The target is the AMP-binding enzyme C-terminal domain-containing protein from an unclassified Anabaena.

Target sequence: MQLDHHSQVLVTSLNQSFAYQEIEVAIRSSLTVDDCVVIERQTEQGKPELVAYIVPSGLFAPEQLLSHLQTILPRELMPTVFVPISTIPLTDAI

Starting minibinder sequence: SPHMSREDFEAAVNNALEAAEMLEENGLYDKAKKARARIREIEDAYEALEADPEATPEEDDHPHIRLFRLKRRILNILLENQ

Structure prediction before any mutation:
Amino acid sequence: MQLDHHSQVLVTSLNQSFAYQEIEVAIRSSLTVDDCVVIERQTEQGKPELVAYIVPSGLFAPEQLLSHLQTILPRELMPTVFVPISTIPLTDAI
Amino acid sequence: SPHMSREDFEAAVNNALEAAEMLEENGLYDKAKKARARIREIEDAYEALEADPEATPEEDDHPHIRLFRLKRRILNILLENQ
């Protein structure tokens, strides 16, 4: 059974959103993070990578966060880059 | 440079514009118009950061994050509309 183009785009985007939400939940289960968002980007070599932008609860503690995530996330879902930021931008209203 | 390469950002803009087009195809004309306006604002923010030698990842407006979250919001609206 084949889906049309728009249905395939919607399903693919929703599956990606569920995976990113699962990673975000895992990150928030650490006691070191107040908020986060996970985004896919391409490296300079064109390979996809997952970047986690995080708002630390206190000091940025990437080693503690990574150790925590390694116990609960499959390797395929592990972010490769963690970027500390001051706040997550509000979602633009529409 | 900004958090995301110009090429990656432009691709993300096109993906968000495609989602906005889906709003219009589903009769959500006001939301499609607003979505395109927000995408333009985010593009302007990206250009401003690209031109700013003092921009840092920790302190900037993160236009690529805004774009990703806007696209996610559009897709959720489309899901609710079905």
């Amino acid at each position: 059974m084949q889906l049309d183009h728009h249905s395939q785009v919607l399903v693919t985007s929703l599956n990606q959103s569920f995976a990113y939400q699962e990673i975000e939940v895992a990150i928030r289960s650490s006691l070191t993070v107040d908020d986060c968002v996970v985004i896919e980007r391409q490296t300079e070599q064109g390979k996809p990578e997952l970047v986690a932008y995080i708002v630390p609860s206190g000091l940025f503690a990437p080693e503690q966060l990574l150790s925590h995530l390694q116990t609960i996330l499959p390797r395929e879902l592990m972010p490769t880059v963690f970027v500390p930021i001051s706040t997550i931008p509000l979602t633009d209203a529409i | 440079s900004p958090h995301m390469s110009r090429e990656d950002f432009e691709a993300a803009v096109n993906n968000a514009l495609e989602a906005a087009e889906m709003l219009e195809e589903n009769g959500l004309y006001d939301k499609a118009k607003k979505a395109r306006a927000r995408i333009r604002e985010i593009e302007d923010a990206y250009e401003a950061l690209e031109a700013d030698p003092e921009a840092t990842p920790e302190e900037d407006d993160h236009p690529h994050i805004r774009l990703f979250r806007l696209k996610r919001r559009i897709l959720n609206i489309l899901l609710e509309n079905q």

All structures and binding effects described here are computed predictions, and none has been measured.

The predicted effect of E18L+R69K on binding is strongly detrimental. In the starting binder, E18 in helix 1 hydrogen-bonds to target H5, while R69 in helix 3 lies against target I88 and hydrogen-bonds to the backbone of target P89. The new design cannot be placed reliably on the target, so its contacts cannot show which replacement is responsible. The starting sequence remains the working design.

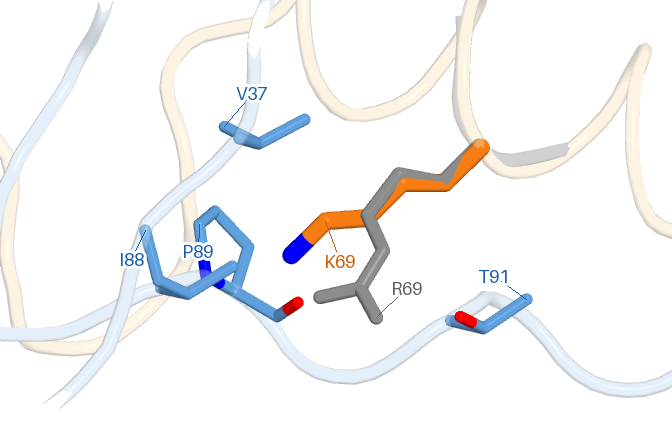
R69K is shown with the variant laid onto the earlier pose, the old side chain in gray, the new one in orange and target V37, I88, P89 and T91 in blue. Dashes in these pictures mark polar contacts in a single prediction; a bond that most other predictions lack is treated as absent in the text.

Under M4F+K31W, the modelled affinity moves upward. Binder M4, in the N-terminal loop, only grazes target R41, whereas F4 rests against target I39, R41 and Y53. In helix 2, W31 gives up the lysine's hydrogen bond to the backbone of target I94 and makes only faint contact there. An aromatic ring settling onto nonpolar surface is the likelier source of the gain, although neither replacement is tested alone. Both enter the working design.

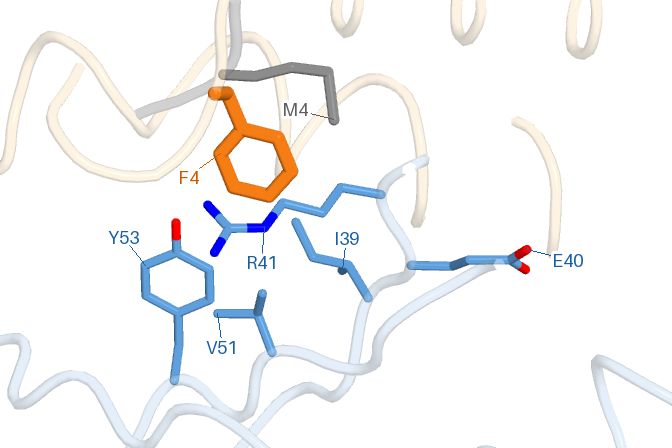
M4F is shown beside target I39, E40, R41, V51 and Y53.

With D61N+Q82L, the predicted affinity for the target falls sharply. Binder D61 in helix 3 both touches and hydrogen-bonds to target Y53, and N61 keeps the contact without the bond. At the binder's C-terminus, either side chain merely brushes target L10. A carboxylate accepts a hydrogen bond from tyrosine more strongly than an amide does, which may account for the loss. Neither replacement is kept.

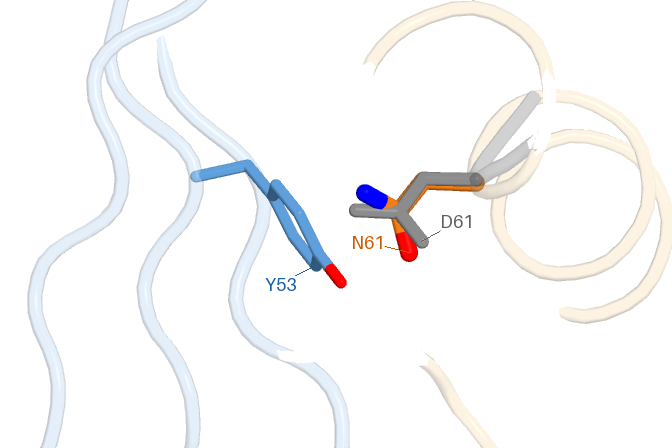
D61N is shown next to target Y53.

The complex with the binder bearing L75R+L78I is predicted to be much looser than with the working design. These leucines, late in helix 3, lie against target S13 and L10, respectively. Afterward the binder sits differently, with R75 on target V11 and I78 lacking a stable partner. A long charged side chain and a β-branched one may both fit poorly against this largely nonpolar target helix. The pair is discarded.

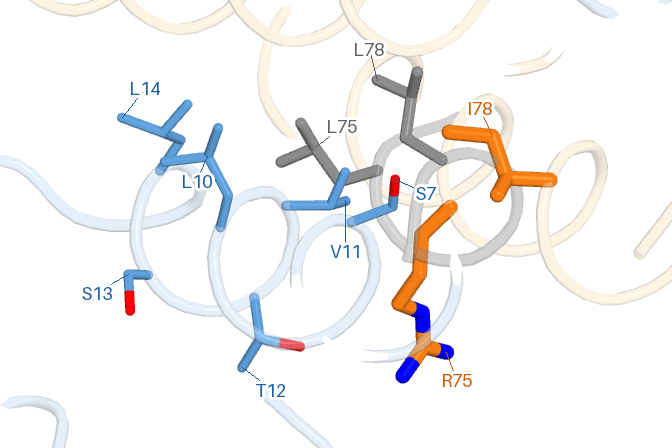
L75R+L78I is shown along target S7, L10, V11, T12, S13 and L14.

Built from the working design, the R38L+I77F variant is predicted to be by far the weaker binder. Binder R38 in helix 2 and I77 in helix 3 both touch target I94, and the arginine also hydrogen-bonds to the backbone of target A93. The variant adopts another pose, in which neither new residue holds a lasting contact. Leucine cannot supply that bond, and phenylalanine may crowd the space around target I94, so either could contribute. The working design stands.

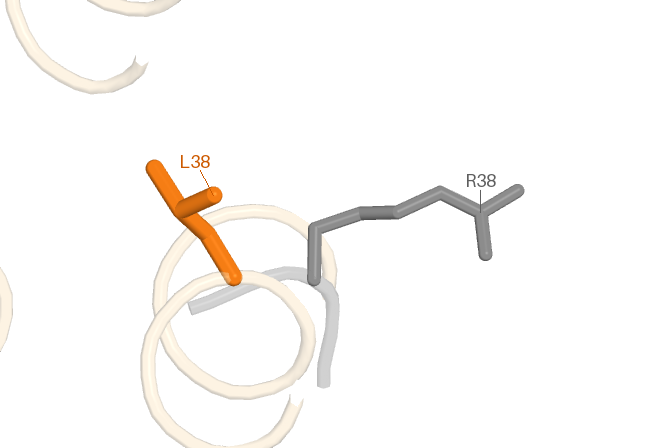
R38L is shown with the old binder laid onto the new pose and no target residue near enough to draw.

The computed effect of M22L+K34T on binding is favorable. In binder helix 1, M22 touches target V9, whereas L22 touches target H6. In helix 2, T34 preserves the lysine's contact with target I94, and nearby binder R38 gains contact with target D92. Shorter, less flexible side chains may be easier to hold in place here, but the credit cannot be divided between them. Both replacements join the working design.

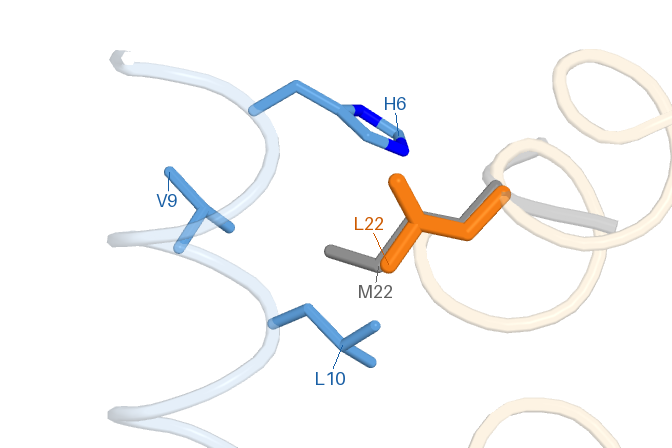
M22L is shown facing target H6, V9 and L10.

Under H3I+F4M, the predicted affinity moves steeply downward. Binder H3 touches target V83 and uses its backbone to hydrogen-bond to target R41, and I3 does neither in this model. M4 only skims target I39, where F4 spans target I39, R41 and Y53. Binder E58 also loses some of its contacts with target I85 and S86. Removing the ring plausibly unseats the N-terminal loop, and the design is set aside.

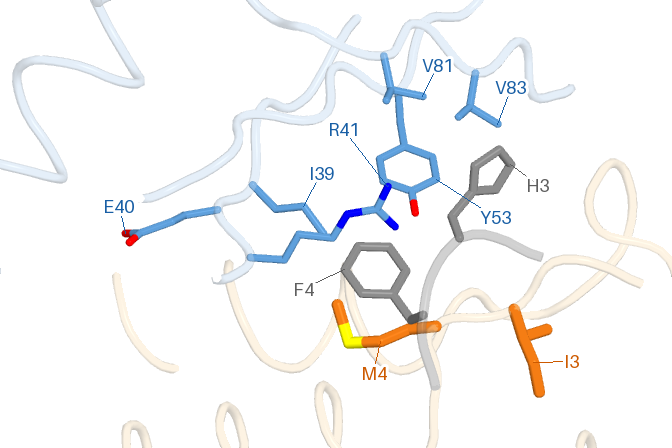
H3I+F4M is shown with target I39, E40, R41, Y53, V81 and V83.

With H3I+E25K, the expected affinity stays about where it was. With F4 present, binder I3 retains the backbone hydrogen bond to target R41 and lies against target R41, V51 and V83. Binder position 25, in helix 1, hardly reaches target H6 with either charge. Since isoleucine is tolerated here, F4M becomes the likelier cause of the preceding loss. The working design is unchanged.

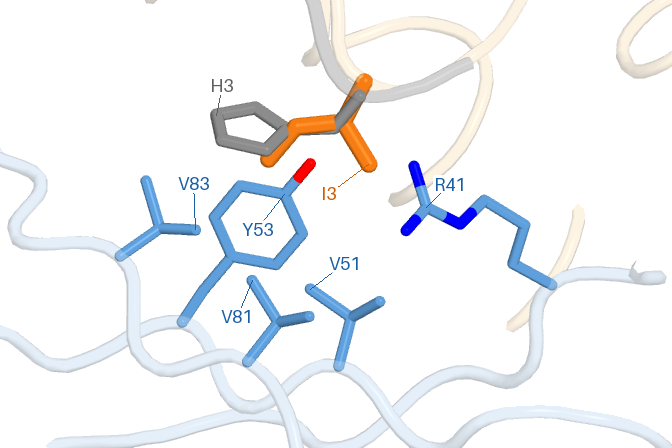
H3I is shown among target R41, V51, Y53, V81 and V83.

The complex formed with D61M+L78F is modelled as far looser than with the working design. Binder M61 still touches target Y53 but lacks the aspartate's hydrogen bond. F78 meets target L10 as the leucine does, while binder F68 loses contact with target Y20. The parallel with D61N suggests that the bond to target Y53 matters, although the added bulk of F78 may also cost something. Neither replacement is carried forward.

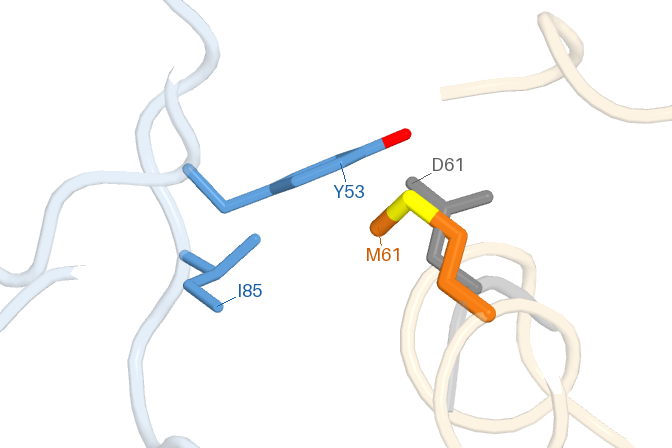
D61M is shown near target Y53 and I85.

The E58A+R66M variant is predicted to be a much weaker binder than the working design. Early in helix 3, binder E58 lies against target I85 and S86 and hydrogen-bonds to the S86 side chain and the backbone of target S86 and T87. A58 scarcely reaches target I85. Binder M66 keeps the arginine's contact with target P89 and adds T91, but forfeits the salt bridge to target D92. This target loop appears to need polar partners, though the two losses cannot be separated. The pair is dropped.

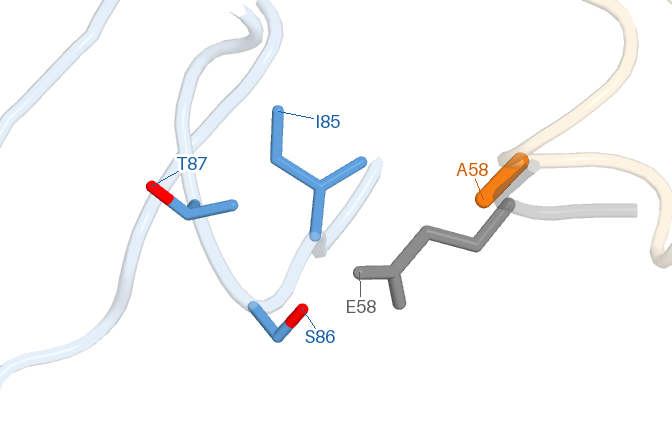
E58A is shown beside target I85, S86 and T87.

The predicted effect of H3I+R69K on binding is roughly neutral. Binder I3 again preserves the backbone bond to target R41. K69 loses the arginine's contact with target V37 and its hydrogen bond to target T91, yet still touches target I88 and bonds to the backbone of P89. Lysine thus seems an adequate donor here. That casts suspicion on E18L in the earlier E18L+R69K design, although the surrounding sequence has since changed. The working design keeps H3 and R69.

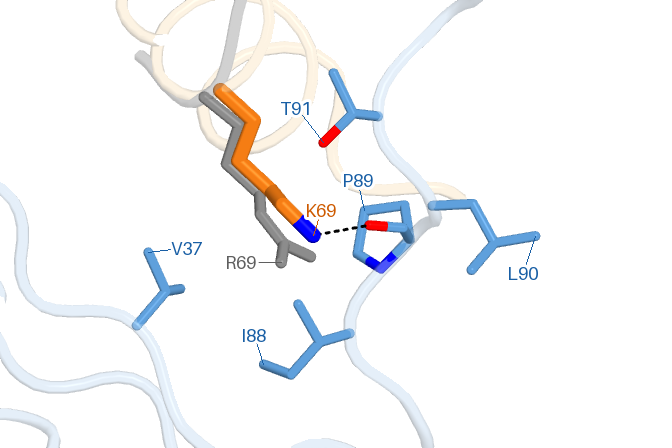
R69K is shown with target V37, I88, P89, L90 and T91.

Under F4L+I77F, the computed affinity moves far downward. The replacements remove the binder ring that covers target I39, R41 and Y53 and enlarge a side chain that meets target I94. No dependable arrangement of the complex emerges, so the new contacts are unknown. Both I77F and loss of the F4 ring occur in other poorly performing designs, leaving either as a possible cause. Neither is adopted.

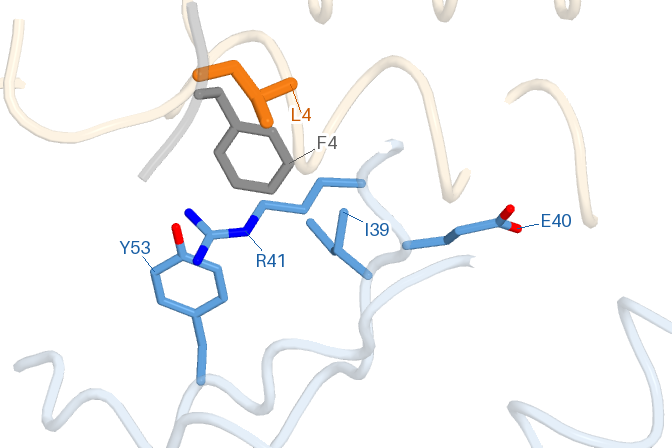
F4L is shown with the variant laid onto the earlier pose, beside target I39, E40, R41 and Y53.

With E25D+L79V, the modelled affinity remains essentially level. Binder D25 forms a hydrogen bond to target H6, which the glutamate only brushes. Near the end of helix 3, V79 keeps the leucine's contact with target L14 but no longer reaches F18. A small gain may offset a small loss, or neither contact may matter much. The working design stays as it is.

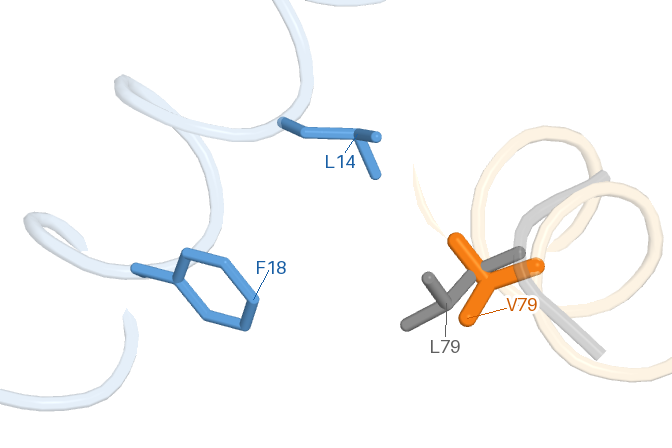
L79V is shown opposite target L14 and F18.

The complex bearing F4Y+E58N is expected to be much looser than that of the working design. Binder Y4 retains contact with target I39 but leaves R41 and Y53, and N58 lets go of the target loop from I85 to T87. Binder H64 also takes over from D61 as the partner of target Y53. The added hydroxyl may disturb the seating of the ring, and asparagine, shorter and uncharged, may be unable to reproduce the glutamate's bonds. Both are left behind.

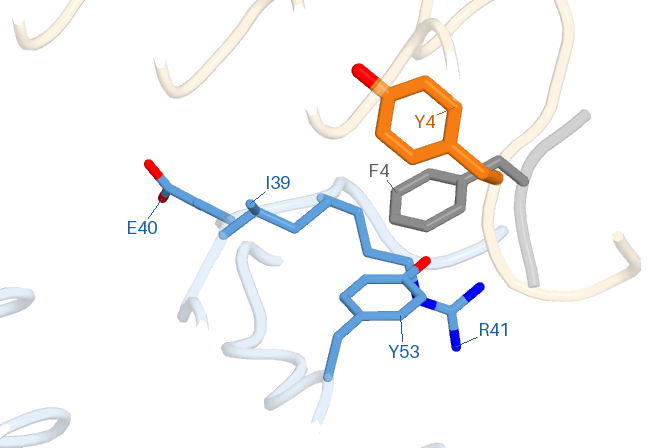
F4Y is shown with target I39, E40, R41 and Y53.

Made from the working design, the I65L+F68Y variant is predicted to be the weaker binder. Midway along helix 3, L65 touches target Y53 and P89 just as the isoleucine does. Binder F68 lies against target Y20, I39 and E40, whereas Y68 touches target V37 and I39 and hydrogen-bonds to the backbone of V38. Neighboring binder R69 loses its bond to target T91. The new hydrogen bond apparently does not repay the altered packing, though I65L may share the blame. The design is not retained.

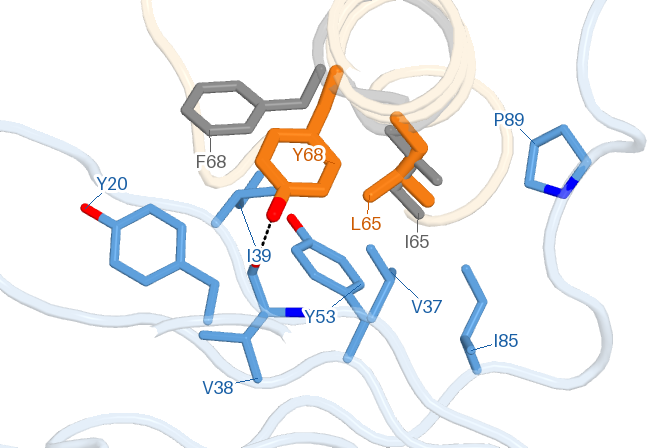
I65L+F68Y is shown among target Y20, V37, V38, I39, Y53 and P89.

The modelled effect of F68M+N76Y on binding is severely detrimental. Methionine removes the flat binder ring lying on target Y20, I39 and E40. Farther along helix 3, tyrosine adds bulk where binder N76 only grazes target Q21. Lost packing and crowding are both plausible, but the design yields no trustworthy pose with which to check them. The working design is kept.

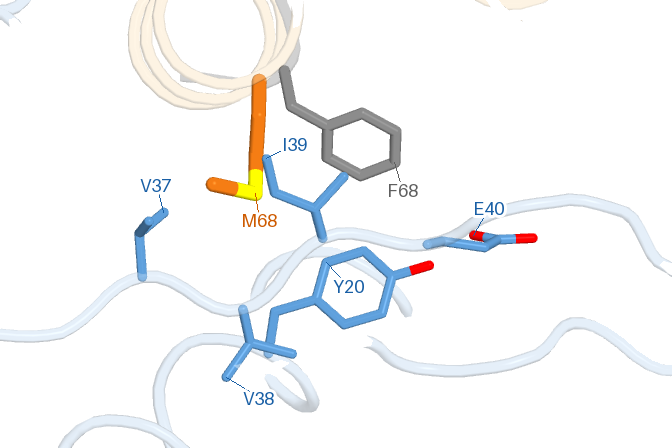
F68M is shown with the variant laid onto the earlier pose, near target Y20, V37, V38, I39 and E40.

Under H3Y+D60W, the predicted affinity does not move appreciably. Binder Y3 keeps the histidine's backbone bond to target R41 and its contact with V83, and also reaches target V81. Position 60 in binder helix 3 has no consistent target partner as either aspartate or tryptophan. The tolerance at position 3 probably reflects a hydrogen bond made by the main chain, which different side chains can preserve. Neither replacement is taken up.

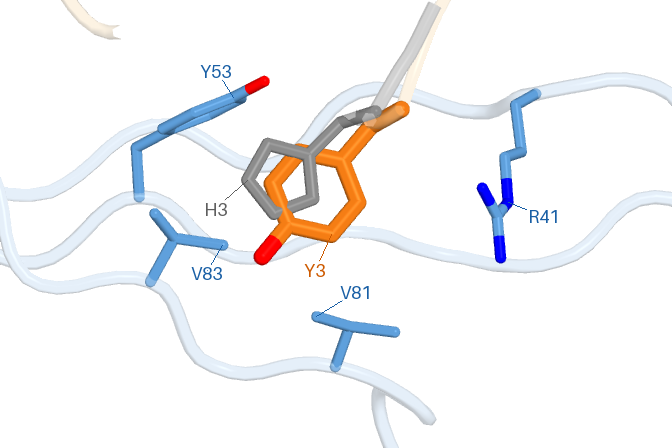
H3Y is shown beside target R41, Y53, V81 and V83.

The best design overall carries M4F+M22L+K31W+K34T. It is predicted to bind far better than the starting sequence, and its interface is modelled with confidence.

Final sequence: SPHFSREDFEAAVNNALEAAELLEENGLYDWAKTARARIREIEDAYEALEADPEATPEEDDHPHIRLFRLKRRILNILLENQ

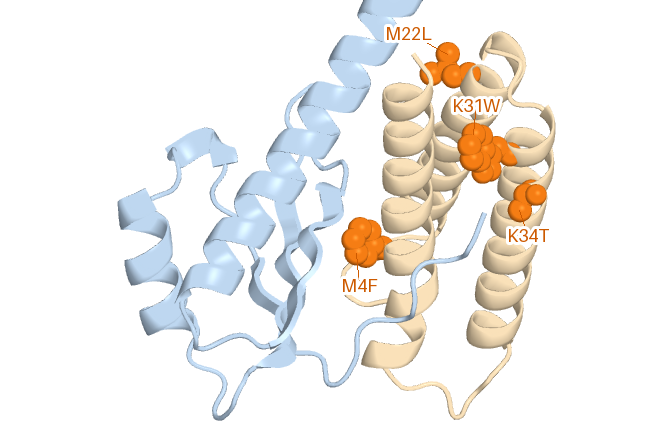
The whole final complex is shown with the target in pale blue, the binder in pale orange and the side chains that differ from the start as orange spheres.

The predictions favor a binder that sets nonpolar side chains on the target's strands and helices and offers charged partners to its C-terminal loop. Because replacements come in pairs, the preferences at single positions are inferences. Phenylalanine is favored at binder position 4, against target I39, R41 and Y53, and at 68, against target Y20, I39 and E40. The preferred polar partners are binder D61 for target Y53, E58 for target S86 and T87, R66 for target D92, and R38 for the backbone of target A93. Either arginine or lysine at binder position 69 can serve the backbone of target P89.

Leucines at binder positions 22, 75 and 78 suit the target's N-terminal helix, and binder W31, T34 and I77 gather around target I94 in the final model. Binder positions 3, 25, 60 and 79 accept the alternatives tried in at least one design, without predicted benefit. The predictions argue against exchanging either phenylalanine, even for tyrosine, and against neutralizing binder R38, E58, D61 or R66. They also discourage adding charge or aromatic bulk at binder positions 75 to 78, where every such replacement accompanies a large predicted loss.